A binder at this site has to cover aromatic and aliphatic side chains spread over helices and loops, while accommodating the charged and polar groups among them. The target is ribosomal RNA large subunit methyltransferase H from Campylobacter jejuni, and the binder is an 86-residue helical minibinder. All structures and effects on binding here are computed, not measured.

Target sequence: MENNLQVNIFCIQKSDEFKTWSEKYSKLISKYATLKEINVFNKKIALAQNLNAIEAKKSYEEAFMPYKKGYCIALDEKGKDLTSIEFAKLIQDKNELSFFIGGAYGLREEFNQSLDFRLSLSKLTLAHQFVKTLLLEQIYRAFCINNNHPYHK

Starting binder: GYSEKEKREAFEEILARAQKLLKEAEEAGLNEKYARQLRALIPLAKKLIKNVGLVTDEEFGAVMRIFDLFVDDIQEKLDAFIAANN

The binder meets the target with helices 2 and 3. Each step mutates the parent sequence, meaning the best design so far, and is compared with it. Only helpful steps are carried forward.

Step 1 combines E58Q and F67M in helix 3, where Glu58 rests against target Thr83 and Ser84, and Phe67 against target Phe130. The pair is predicted to be harmless. Gln58 hydrogen-bonds to target Ser84 and Gln138 while Met67 finds no stable partner, so a gain may offset a loss.

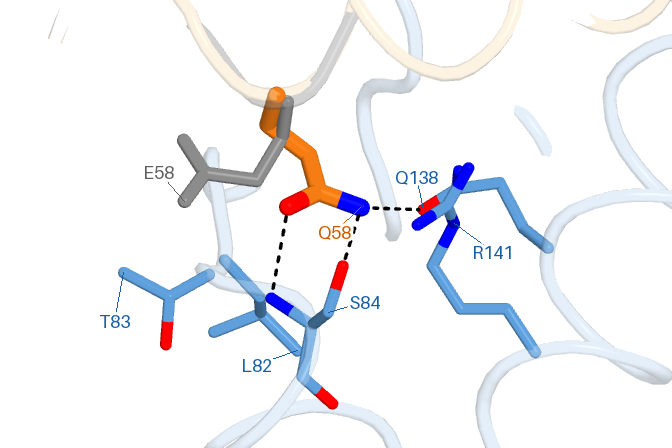
E58Q near target Thr83, Ser84 and Gln138, with the old side chain gray, the new one orange and target residues blue. Each close-up shows one of several predicted models, with close polar atoms joined by dashes; the text follows the consensus of the predictions, so the two can differ.

Step 2, D73G, removes a helix 3 carboxylate that pairs with target Lys24. The predicted effect is neutral. Gly73 only grazes target Trp21, but binder Tyr34 and Gln37 gain interactions with that ring, perhaps compensating for the salt bridge.

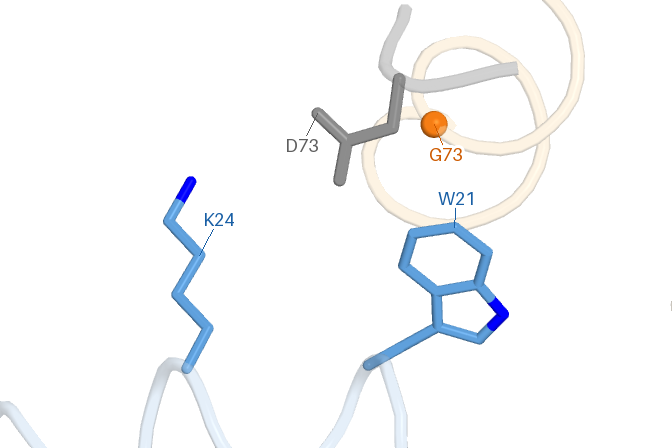
D73G beside target Trp21 and Lys24.

In step 3, L44Y replaces a helix 2 leucine touching target Phe18 and Phe130. This is predicted to be harmless. Tyr44 lies against target Leu126 and Phe130, apparently trading one hydrophobic neighbor for another.

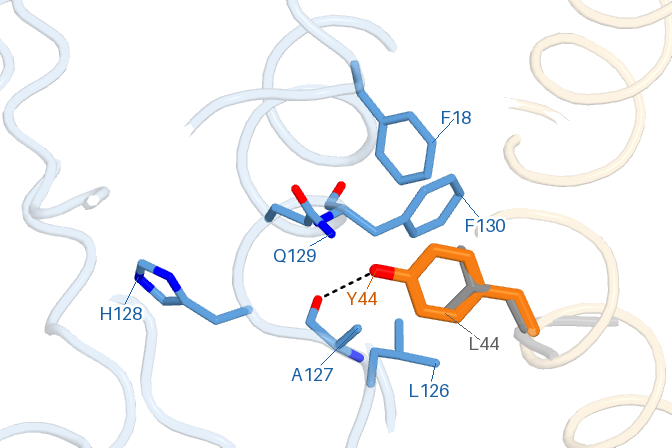
L44Y among target Phe18, Leu126 and Phe130.

Step 4 makes A40M and K47W in helix 2. Ala40 touches target Phe18, and Lys47 hydrogen-bonds to the backbone of target Thr125. The combination is predicted to be very harmful. The binder can no longer be placed reliably, so contacts cannot explain the result, though added bulk is a possible cause.

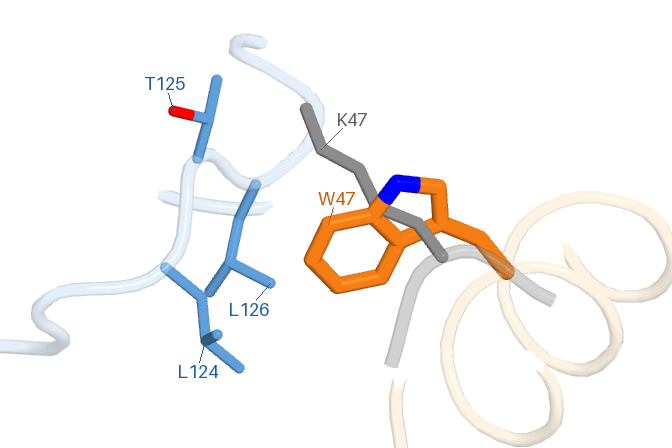
K47W with target Leu124, Thr125 and Leu126.

Step 5 pairs E58W, next to target Thr83 and Ser84, with A62R, at a helix 3 alanine that just reaches target Leu134, Glu137, Gln138 and Arg141. Together they are predicted to be harmful. Trp58 touches target Thr83, while Arg62 meets target Gln138 and bonds to the Leu121 backbone. Binder Arg65 and Leu69 lose packing against target Tyr151 and Lys24, respectively, suggesting that the larger residues shift the helix.

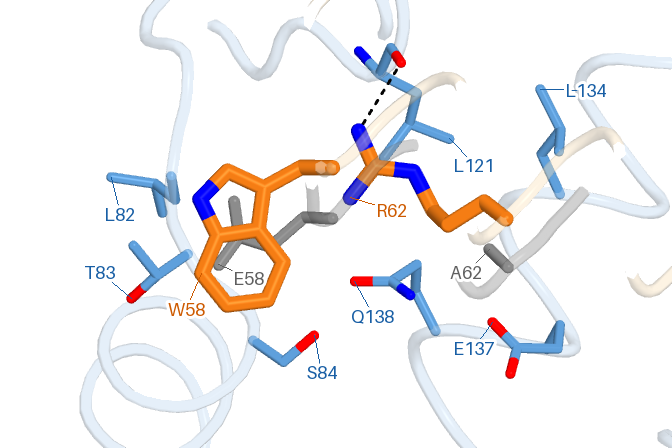
A62R and E58W near target Thr83, Leu121 and Gln138.

Step 6 brings K47M, E58S and F70Y. The old residues contact, in turn, the target's Thr125 backbone, Thr83 and Ser84, and Trp21. The prediction is that this set is very harmful. Met47 swaps its hydrogen bond for contact with target Leu126, and Ser58 bonds to target Ser84. Tyr70 meets target Phe18 and Trp21 and bonds to the Ser22 backbone. Burying its hydroxyl may be costly, but no mutation is isolated.

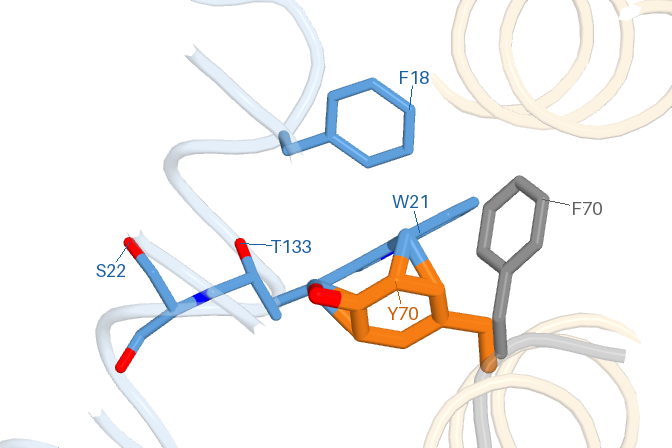
F70Y among target Phe18, Trp21 and Ser22.

Step 7, F70I, changes only the helix 3 ring that leans on target Trp21. It is predicted to be helpful and enters the parent sequence. Ile70 reaches both Phe18 and Trp21 of the target, so a compact, branched hydrocarbon may fit these rings better.

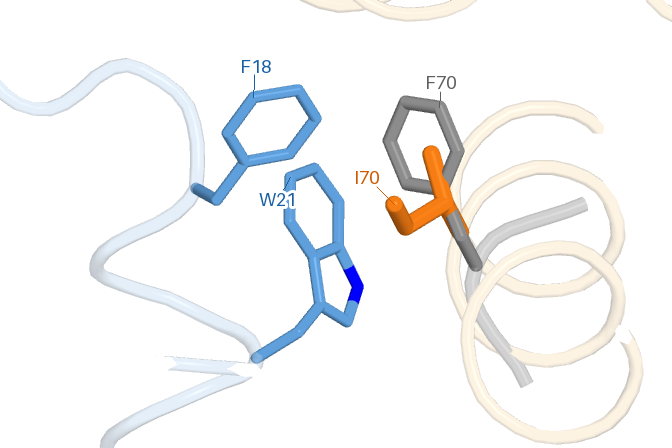
F70I beside target Phe18 and Trp21.

Step 8 joins Q37F and I66S. Gln37 in helix 2 touches target Trp21, and Ile66 in helix 3 nestles among target Tyr25, Phe130, Thr133, Leu134 and Glu137. A very harmful effect is predicted. Phe37 contacts target Glu17 and Trp21, while Ser66 retains only target Phe130 and a hydrogen bond to Tyr25. An underfilled pocket is a plausible cause, although Q37F may contribute.

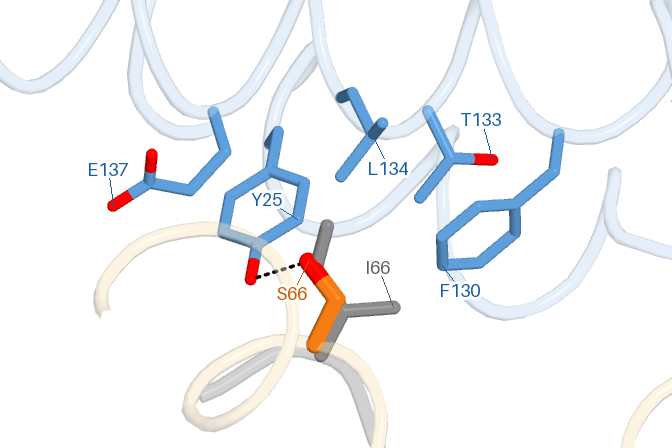
I66S among target Tyr25, Phe130, Thr133, Leu134 and Glu137.

Step 9 mutates the same enclosed isoleucine alone, as I66N. This is predicted to be very harmful. Asn66 touches target Phe130 and hydrogen-bonds to Tyr25 and Glu137, but gives up Thr133 and Leu134, and binder Asp73 loses its salt bridge. As with serine, polar bonds seem a poor substitute for hydrophobic filling.

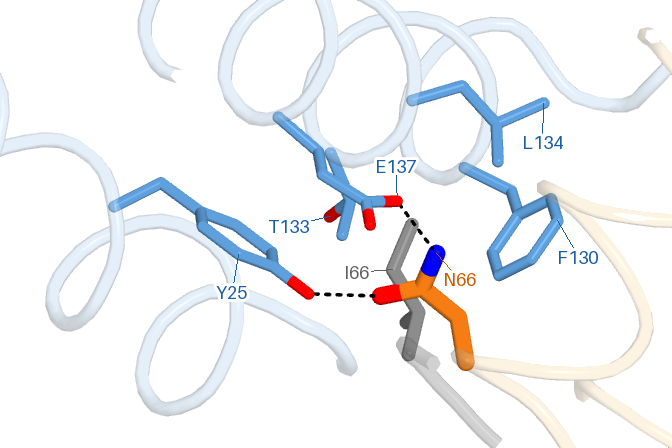
I66N with target Tyr25, Phe130 and Glu137.

Step 10 introduces L44V, facing target Phe18 and Phe130, and K47Q, at the lysine bonded to target Thr125. The two are predicted to be harmless together. Val44 keeps only target Phe130, Gln47 lies against target Leu126, and binder Leu41 picks up target Phe18, possibly covering for the shorter valine.

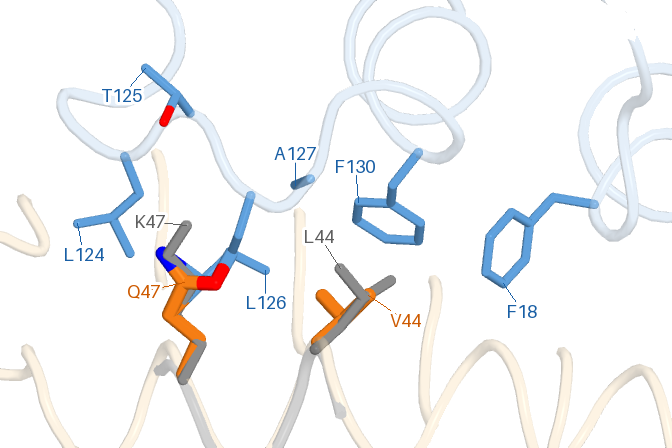
L44V and K47Q near target Phe18, Thr125, Leu126 and Phe130.

In step 11, L69F enlarges a helix 3 leucine resting on target Tyr25. The mutation is predicted to be harmful. Phe69 spreads across target Trp21, Lys24 and Tyr25, and this wider contact does not explain the decline.

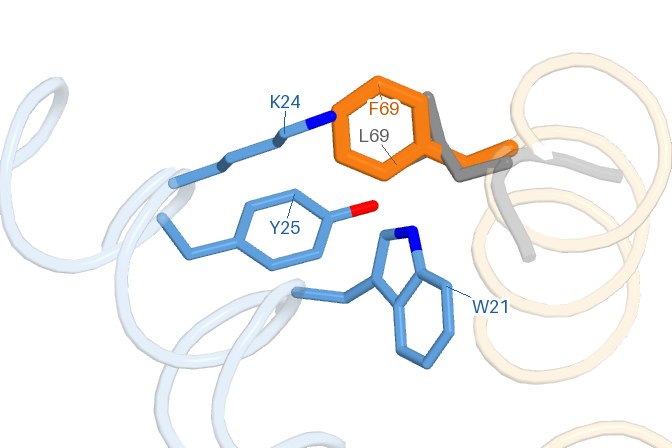
L69F beside target Trp21, Lys24 and Tyr25.

Step 12 combines L30M, E58D and G61E. Leu30 sits in a loop without lasting target contact, Glu58 touches target Thr83 and bonds to Ser84, and Gly61 in helix 3 skims target Arg141. The trio is predicted to be helpful and is carried forward. Met30 stays off the interface, Asp58 bonds to the target's Ser84 backbone, and Glu61 forms a salt bridge with target Arg141. Binder Leu44 also gains target Leu126 and Ala127. Charge pairing may contribute, but the credit cannot be divided.

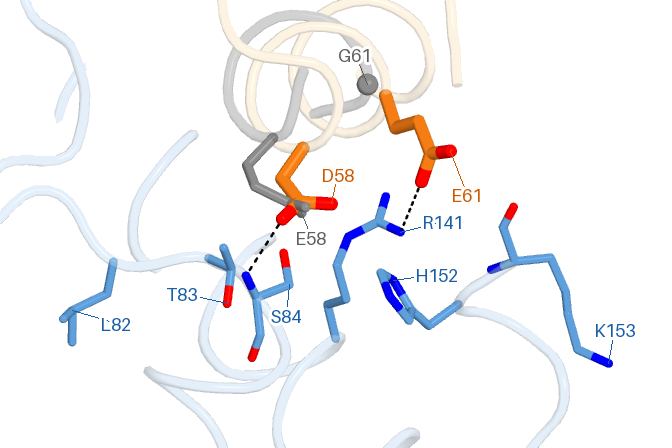
E58D and G61E near target Thr83, Ser84 and Arg141.

Step 13, R36K, alters a helix 2 arginine that forms a salt bridge with target Glu17. It is predicted to be harmful. Lys36 hardly reaches that glutamate, and binder Leu44 loses target Leu126. Arginine's longer reach may matter in this parent sequence.

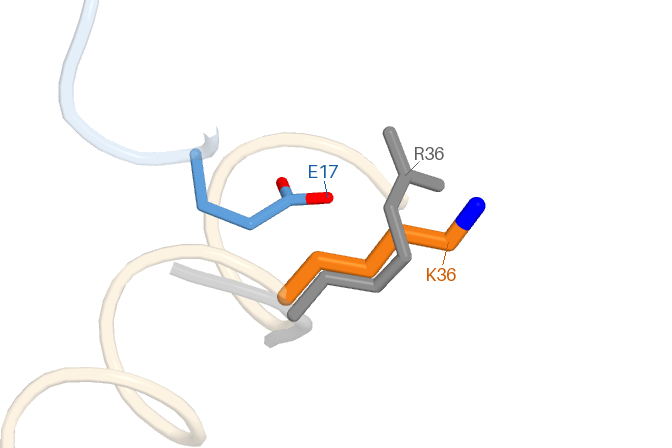
R36K opposite target Glu17.

Step 14 makes R36D, D73S and I74N. Arg36 pairs with target Glu17, Asp73 bonds to target Trp21 and Lys24, and Ile74 in helix 3 touches the same tryptophan. This set is predicted to be very harmful. Asp36 and Ser73 hold no stable contacts, and Asn74 only brushes target Trp21. Since D73G was tolerated earlier, the other mutations or the accumulated losses are probably responsible.

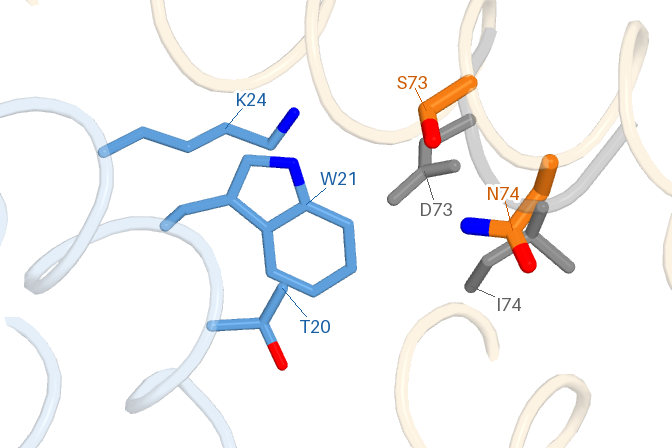
D73S and I74N near target Thr20, Trp21 and Lys24.

Step 15 pairs Q37A and L48F in helix 2, where Gln37 touches target Glu17 and Trp21, and Leu48 touches target Leu124. The predicted effect is helpful, and both join the parent sequence. Ala37 stays on target Trp21, now joined by binder Tyr34, while Phe48 spans target Leu124, Leu126 and Phe130. Better hydrophobic coverage at either spot could account for this.

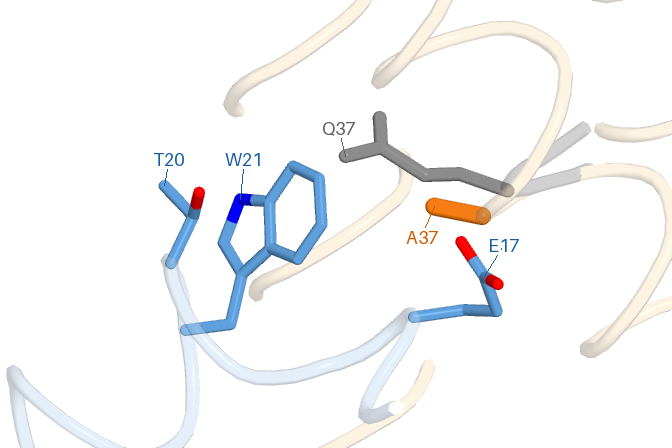
Q37A beside target Glu17, Thr20 and Trp21.

Step 16 applies A40M alone, at the alanine lying against target Glu17 and Phe18. It is predicted to be harmless. Met40 keeps both neighbors and adds target Gln129. This points toward K47W, or the pairing, as the problem in step 4, although the parent sequence has since changed.

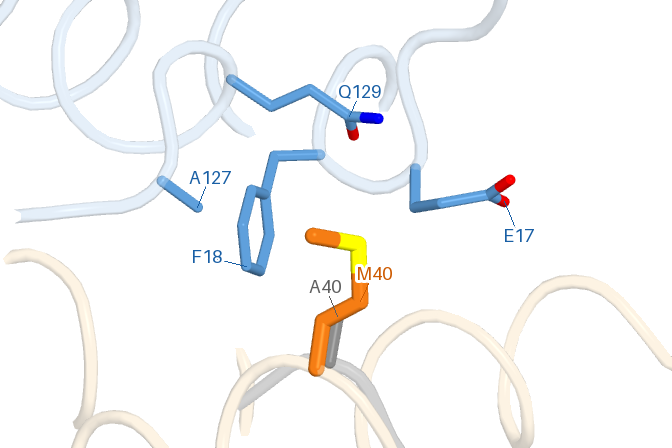
A40M among target Glu17, Phe18 and Gln129.

Step 17 couples R36K, at the salt bridge to target Glu17, with N51M, at a helix 2 asparagine touching target Leu124. The prediction is neutral. Lys36 again scarcely meets the glutamate, and Met51 holds target Leu124 while binder Leu54 loses it. Methionine may offset the lysine's cost, or this parent sequence may depend less on the bridge.

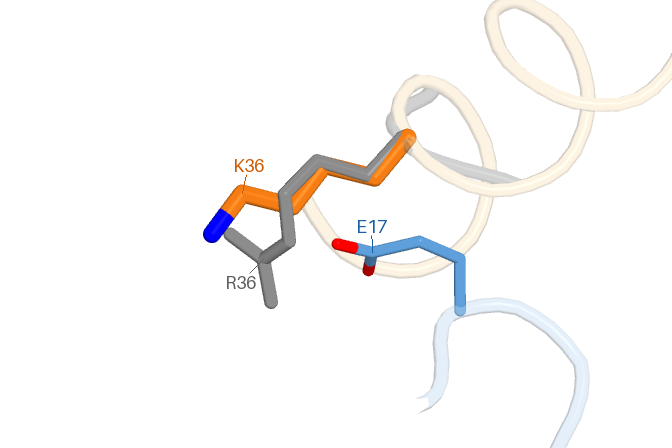
R36K with target Glu17.

Step 18 makes K23E, A40S and F48L. Lys23 in helix 1 has no regular target partner, Ala40 touches target Glu17 and Phe18, and Phe48 covers target Leu124, Leu126 and Phe130. The set is predicted to be harmless. Glu23 remains uninvolved, Ser40 keeps target Phe18, and Leu48 keeps only target Leu124. The binder's Phe48 thus seems dispensable here, which cautions against crediting it alone for step 15.

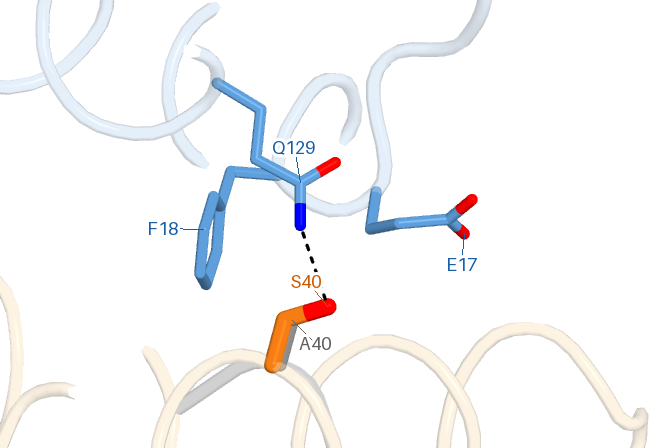
A40S near target Glu17, Phe18 and Gln129.

The best design overall comes from step 15. It carries L30M, Q37A, L48F, E58D, G61E and F70I, is predicted to be far better than the start, and has a confidently modelled interface.

Final binder: GYSEKEKREAFEEILARAQKLLKEAEEAGMNEKYARALRALIPLAKKFIKNVGLVTDDEFEAVMRIFDLIVDDIQEKLDAFIAANN

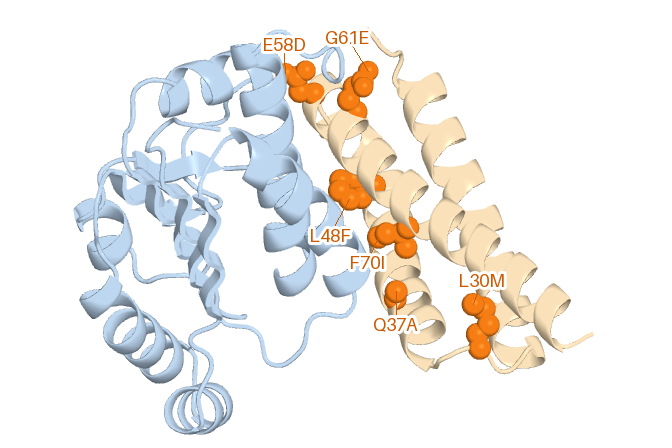
The whole final complex, with the target pale blue, the binder pale orange and side chains that differ from the start as orange spheres.

For this target, the predictions favor a hydrophobic center of well-fitted aliphatic residues: binder Ile66 in the pocket around target Tyr25, Phe130 and Leu134, Ile70 against target Phe18 and Trp21, and leucine rather than phenylalanine at binder position 69. On helix 2 they favor Ala37 together with Phe48, while positions 40 and 44 accept several sizes.

Around that center, they favor binder Arg36 facing target Glu17, and the set containing acidic residues at 58 and 61 near target Ser84 and Arg141, though the Glu61 salt bridge is not among the final model's contacts. They disfavor small polar residues at binder position 66, paired bulky replacements at 40 and 47 or at 58 and 62, the K47M, E58S and F70Y combination, and stripping contacts with target Glu17, Trp21 and Lys24 all at once.